# A helical minibinder against a DUF305 protein

The target was a DUF305 domain-containing protein from Devosia. The binding site was a mostly helical surface, rich in glutamine and alanine, in the C-terminal half of the chain.

Target sequence: MQEHLDVMAEGQSEEMAALIQTMEPMHTDMMRGMTAADLQTAFVCSMIPHHQGAVEMAQVAQAHATDPWIQMFAQEIISAQQVEIAEMQAWLARRQQ

Starting design, an 84-residue minibinder: SREEIESLIEVLQGLIEKDYAGREITKGRLEEYAEEQLAKTSDGAERAKIIRELDKQIASLEGINEKANRQIQKLIDELREMLS

The predicted pose of the binder on its target:
């Protein structure tokens, strides 16, 4: 995965390369989450890193975009998905009681 | 454990602060864009339109932040109830 992403980023602007590079940790962590023993835990453990990757992509877009529509759309993604990450983390915490 | 729940509450409180900080950064970028557009025209009607759009964008941004904070606070309250 990382080698493929490095090849895709070659010859791209720094901002495009930054966007491409968000994919590797997301994919790795999602695969780890899918090793959980049951479906509900596997879903949550893989969805958390999926959302973290989406937040990182939105943050890269905000860092480099000038278009206000992109700025607003990226902020909506960041805010909404961080709430969902928090909800999933709370669900995991409740299961461990 | 109580410690794990207390730690998560602290993380969620920090997320409220991060979301607020992100709002301010985004607001700054919106303001910068509007200033760039204002620099391109001296027409009063066009300048007024640019300013009205910025005000609308800032209000929408504040709504995004307020919604997220309400949802996070609800989670904090629920977690605190688990400790009682």
């Amino acid at each position: 995965m990382q080698e493929h992403l490095d090849v895709m980023a070659e010859g791209q602007s720094e901002e495009m390369a930054a966007l491409i590079q968000t994919m590797e940790p997301m994919h790795t962590d999602m695969m780890r989450g899918m090793t959980a023993a049951d479906l509900q835990t596997a879903f949550v453990c893989s969805m958390i890193p999926h959302h973290q990757g989406a937040v990182e992509m939105a943050q890269v877009a905000q860092a480099h975009a000038t278009d206000p529509w992109i700025q607003m759309f990226a902020q909506e993604i960041i805010s909404a998905q961080q709430v969902e990450i928090a909800e999933m983390q709370a669900w995991l915490a409740r299961r461990q009681q | 454990s109580r410690e794990e729940i207390e730690s998560l509450i602290e993380v969620l409180q920090g997320l409220i602060e991060k979301d607020y900080a992100g709002r301010e950064i985004t607001k700054g970028r919106l303001e910068e864009y509007a200033e760039e557009q204002l620099a391109k025209t001296s027409d009063g009607a066009e300048r007024a339109k640019i300013i009205r759009e910025l005000d609308k964008q800032i209000a929408s941004l504040e709504g995004i932040n307020e919604k997220a904070n309400r949802q996070i606070q609800k989670l904090i309250d629920e977690l605190r109830e688990m400790l009682s």

The binder laid two helices along this site. All structures and binding changes here were computed from modelled interfaces, and none was measured. Each candidate added mutations, always in the binder, to the working design (the best so far) and was compared with it.

## Contacts along both helices

The first candidate, L8S/L30E/I72K, made predicted binding much weaker. On helix 1, L8 had rested against target Q89 and A90, and L30 against target P68 and M72. On helix 2, I72 had covered target V83. The variant could not be placed reliably, so its contacts were unknown. Putting polar or charged groups at these hydrophobic positions probably removed useful packing, but no single mutation could be blamed.

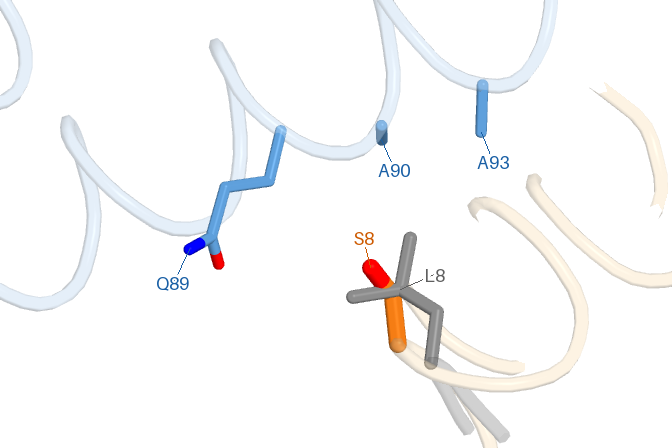
L8S near target Q89, A90 and A93, with the variant laid onto the earlier pose; close-ups show old side chains in gray, new ones in orange and target residues in blue. The close-ups each come from a single predicted structure, whose polar contacts are dashed; the text counts only contacts that most of the models share.

With R29L, predicted affinity fell. R29, on helix 1, had hydrogen-bonded to the backbone of target Q62 and lain against target Q62 and Q71. The new pose was uncertain, but leucine's side chain is shorter and cannot donate a hydrogen bond, which plausibly explained the loss.

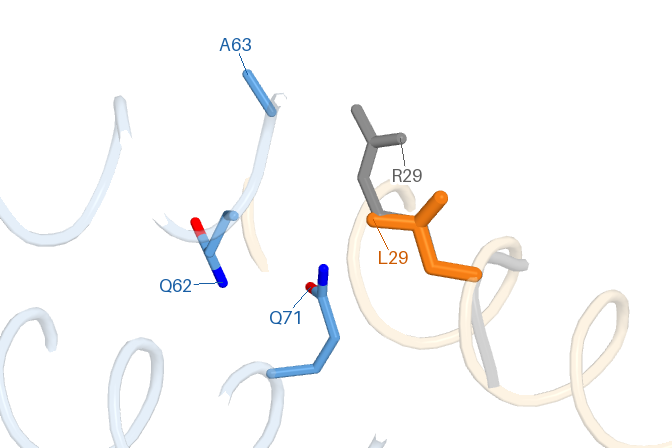
R29L beside target Q62, A63 and Q71.

L12A/S60N/L79I underperformed badly in silico. L12 of helix 1 had packed against target A86, while on helix 2, S60 only grazed target M72 and L79 grazed target A90. No dependable pose emerged. Shrinking L12 may have left a gap over the small alanine, although this candidate did not isolate that effect.

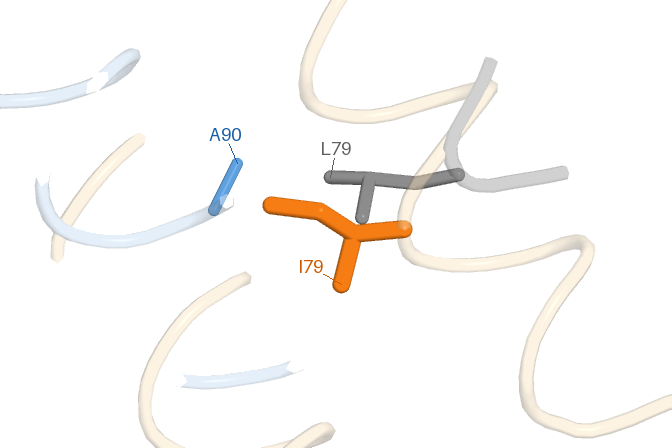
L79I next to target A90.

Computed binding went down sharply for G22S/T26Y/I64Y. On helix 1, G22 had been just within reach of target Q75, and T26 had hydrogen-bonded to target Q62 and Q75. I64, on helix 2, had leaned on target E76. The model found no convincing arrangement, perhaps because the bulky tyrosines crowded the interface.

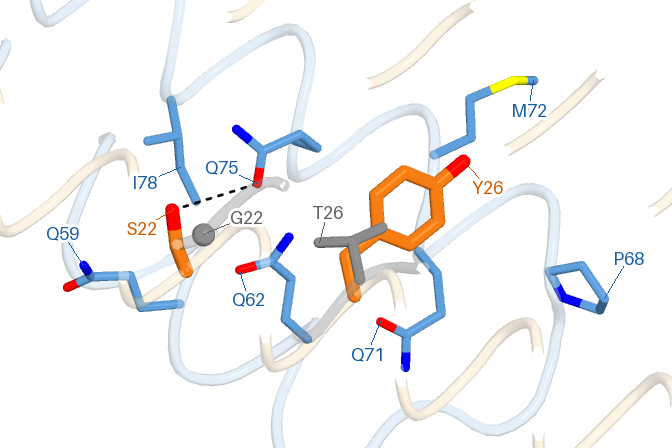
T26Y and G22S among target Q59, Q62, P68, Q71, M72, Q75 and I78.

T26I/Y33Q/A68N was predicted to be highly damaging. Besides the hydrogen bonds of T26, it altered Y33, which had lain on target T66 and P68, and A68 of helix 2, which sat lightly by target S79 and V83. Again the pose was unresolved. Isoleucine lacks threonine's hydroxyl and glutamine lacks a ring to lay against proline, so either loss could have mattered. None of these candidates replaced the starting design.

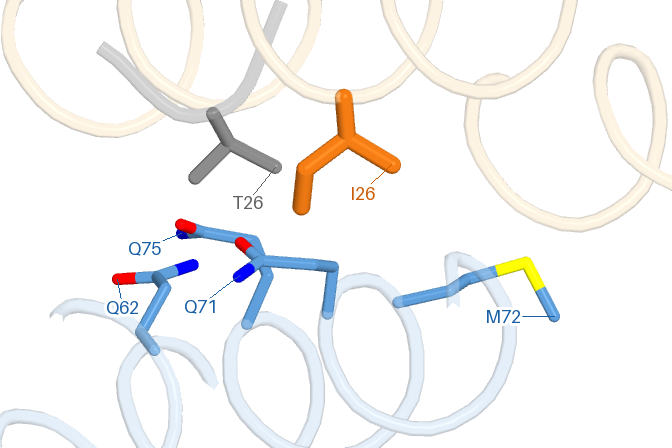
T26I near target Q62, Q71, M72 and Q75.

## The target's C-terminal end and E76

For L8Y/S60K/L75V, predicted affinity rose. Where L8 had met target Q89 and A90, Y8 spread across Q89, L92 and A93. K60 turned a glancing contact with target M72 into packing and formed a salt bridge with target E76. On helix 2, V75 kept leucine's contact with target A86 but gave up E87. Elsewhere, binder D19 switched its hydrogen bond from target S79 to Q75, and binder T26 lost its bond to Q75.

A broader aromatic surface and a complementary charge were both plausible sources of the gain, though their shares could not be separated. All three mutations entered the working design.

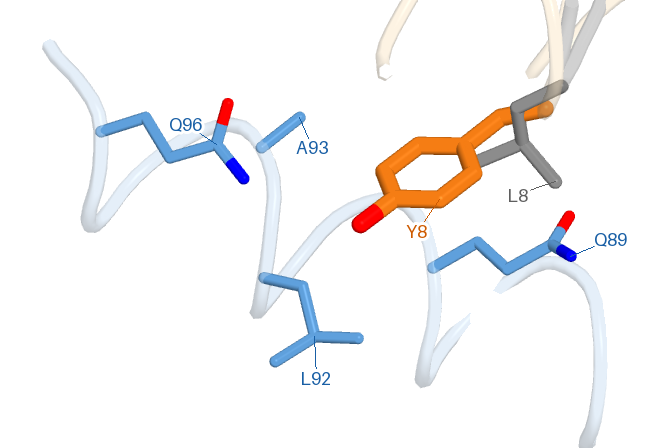
L8Y against target Q89, L92, A93 and Q96, with the old binder laid onto the new pose.

## Target Q62 and Q75, and a binder loop

G22S on its own made predicted binding much stronger. In the working design, G22 had a backbone hydrogen bond to target Q62. Serine kept it and added hydrogen bonds to target Q62 and Q75, while binder D19 returned to target S79 and binder L15 gained packing on target A86.

A small hydroxyl seemed well suited to the space between these glutamines, whose amides can both donate and accept hydrogen bonds. Serine also generally stabilizes a helix more than glycine does. The mutation was carried forward, and the result suggested that the tyrosines had been the trouble in G22S/T26Y/I64Y.

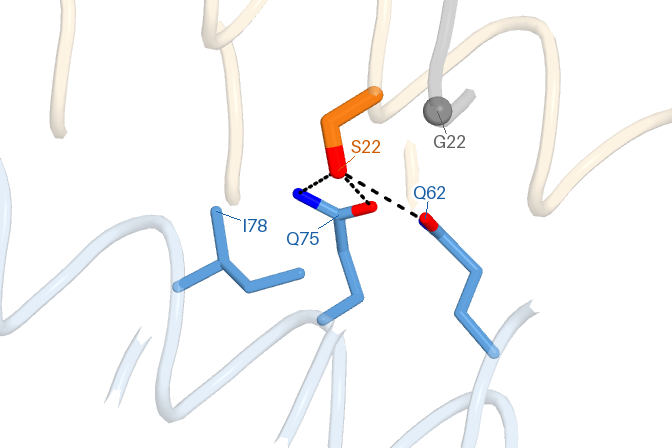
G22S beside target Q62, Q75 and I78.

D43S left computed binding essentially unchanged. Neither aspartate nor serine at this loop position made lasting contact with the target, and the working design kept D43.

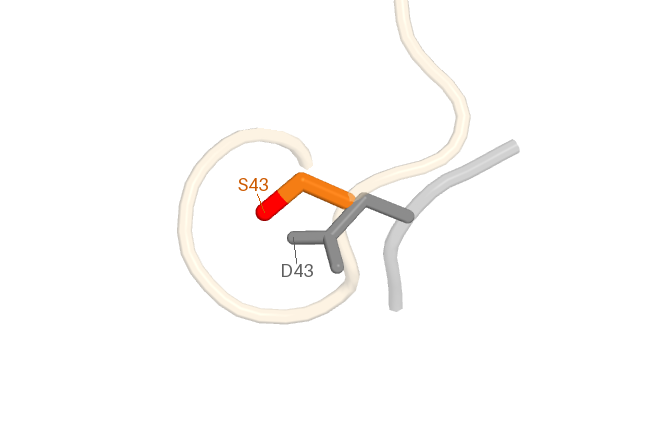
D43S, with no target residue close enough to be drawn.

## The middle of helix 1 and its surroundings

Predicted binding was weaker with D19Q/T26A/Q71K. Binder Q19 preserved the aspartate's hydrogen bond to target S79 and reached target Q82 as well. On helix 2, K71 lay against target V83 as the glutamine had. A26, however, only brushed target Q62, Q71 and Q75, where threonine had hydrogen-bonded to Q62 and Q75 and packed against Q71. Binder S22 also lost its backbone bond to target Q62. Disruption of this polar network was the likeliest cause, and the mutations were dropped.

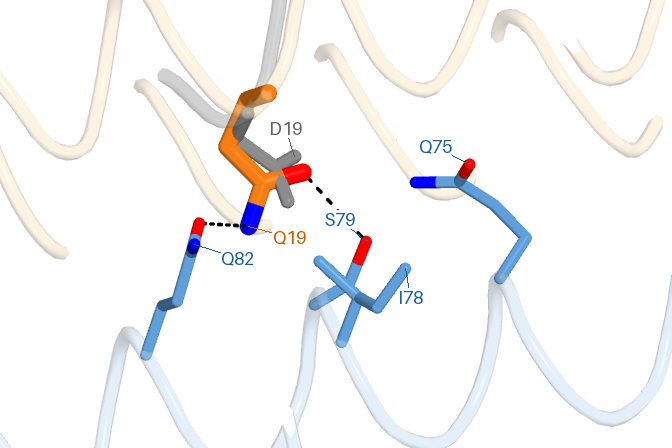
D19Q near target Q75, I78, S79 and Q82.

R23K was predicted to be tolerated, with no clear gain. Arginine had scarcely reached target Q75, whereas K23 made a backbone hydrogen bond with it. The swap preserved a long, positive side chain, which may have mattered more than the extra bond. R23 stayed.

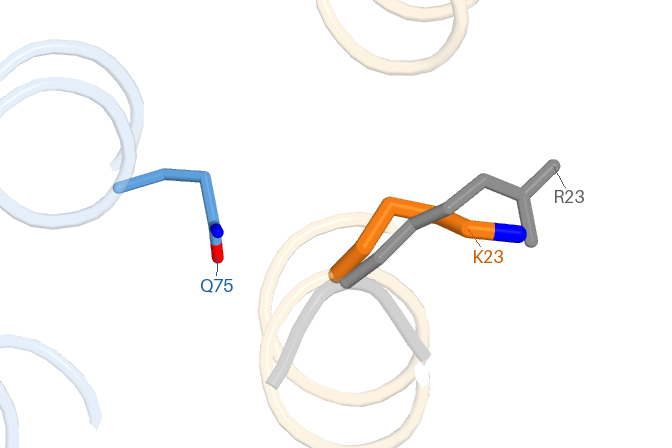
R23K next to target Q75.

With D19Q alone, predicted affinity held about level. Glutamine again kept the bond to target S79 and added one to target Q82, but binder L15 lost packing on target I85, and binder I72 on target Q82. These changes may have cancelled out, and D19 was retained. The result pointed to T26A or Q71K as the source of the earlier decline.

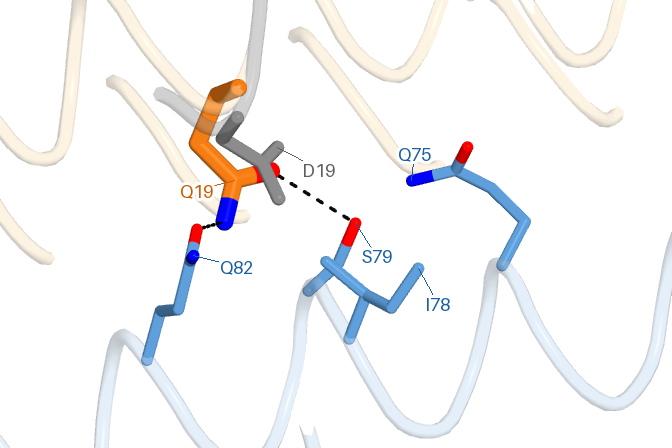
D19Q alongside target Q75, I78, S79 and Q82.

R23E sent computed binding steeply down and was discarded. Both side chains made only marginal contact with target Q75, so the local contacts did not explain it. Farther away, binder Y8 lost a hydrogen bond to target Q96, and binder L12 and L15 lost packing on target Q89 and A86. Since lysine had been tolerated, charge was a reasonable suspect: glutamate might have repelled target E76 or the binder's own D19, a helical turn away.

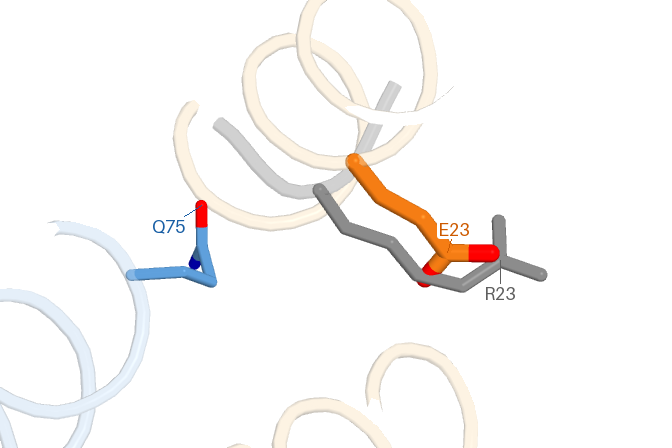
R23E next to target Q75.

E35A made no appreciable difference in silico and was not kept. Although it lay on helix 1, position 35 had no persistent target contact before or after.

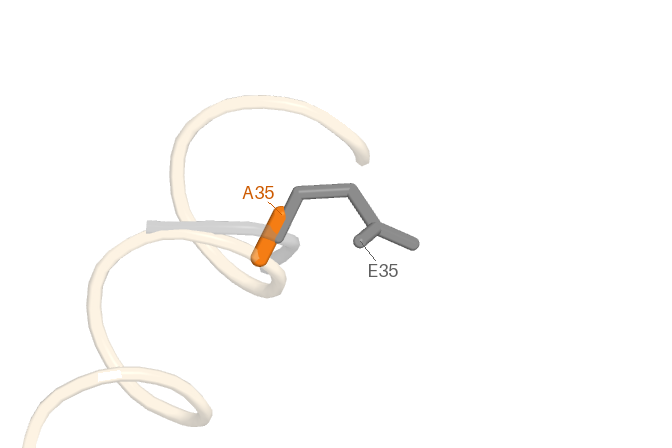
E35A, with no target residue near enough to be shown.

## The target surface from S79 to A90

Predicted affinity fell markedly with I72Q. Binder I72 had spanned target Q82, V83 and A86, but glutamine held on to V83 alone. Binder L15 also lost target A86, and binder L30 lost target M72. A branched hydrocarbon probably covered this valine and alanine patch better than a polar amide could, consistent with the earlier candidate containing I72K. Isoleucine remained.

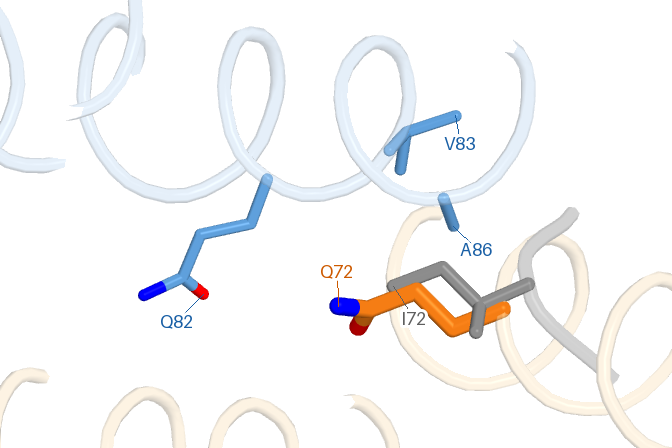
I72Q against target Q82, V83 and A86.

K18D/D19F/R23H, all on helix 1, was predicted to be strongly damaging and was set aside. K18 had skimmed target V55, Q59 and Q82, and R23 had skimmed target Q75; neither replacement kept a stable contact. F19 packed against target I78, S79 and Q82 but could not reproduce the hydrogen bond to S79. Losing that bond, the positive charges, or both may have outweighed the added packing.

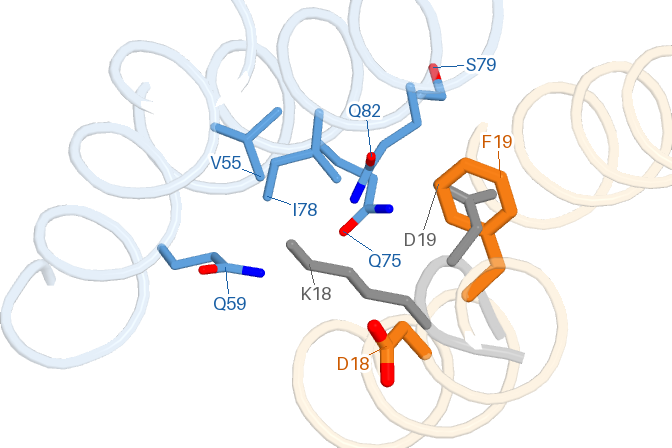
D19F and K18D near target V55, Q59, Q75, I78, S79 and Q82.

L79I alone left predicted binding about the same, so L79 stayed. Both isomers packed against target A90, suggesting that their different branching mattered little. This made L12A or S60N the likelier liability in L12A/S60N/L79I, though the working design had changed since then.

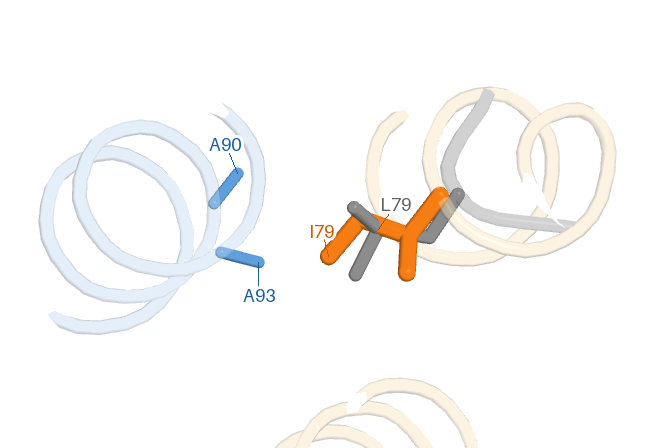
L79I beside target A90 and A93.

## The whole interface

The best design carried L8Y/G22S/S60K/L75V. Its modelled interface was well defined, and its predicted binding was much stronger than that of the starting design.

Final design: SREEIESYIEVLQGLIEKDYASREITKGRLEEYAEEQLAKTSDGAERAKIIRELDKQIAKLEGINEKANRQIQKVIDELREMLS

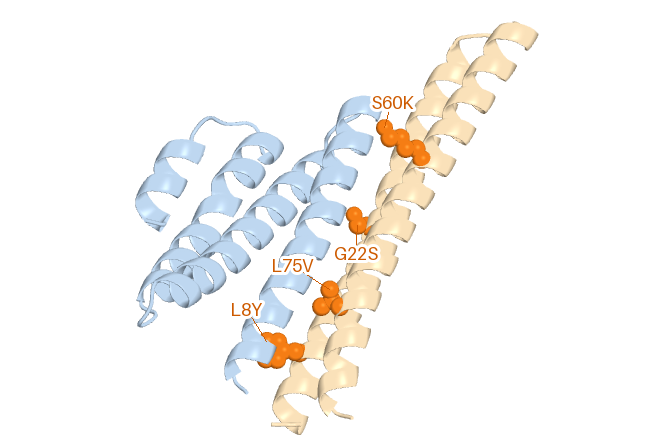
The final complex, with the target in pale blue, the binder in pale orange and side chains that differ from the start as orange spheres.

The predictions favored small hydroxyl side chains, binder S22 and T26, facing target Q62 and Q75, with the long hydrogen-bond donor R29 reaching the nearby target backbone. Binder position 19 accepted aspartate or glutamine opposite target S79, and position 23 accepted either arginine or lysine.

They also favored hydrophobic cover, most clearly binder I72 over target V83 and A86, with leucine or isoleucine at binder position 79. Binder L12, L15, L30 and Y33 supplied further packing, though none was tested alone. An aromatic at binder position 8 and a lysine facing target E76 were supported as part of a combined change.

The predictions argued against a polar residue at binder position 72, an acid at 23 and leucine at 29. Less directly, they also disfavored removing the hydroxyl or adding bulk at 26.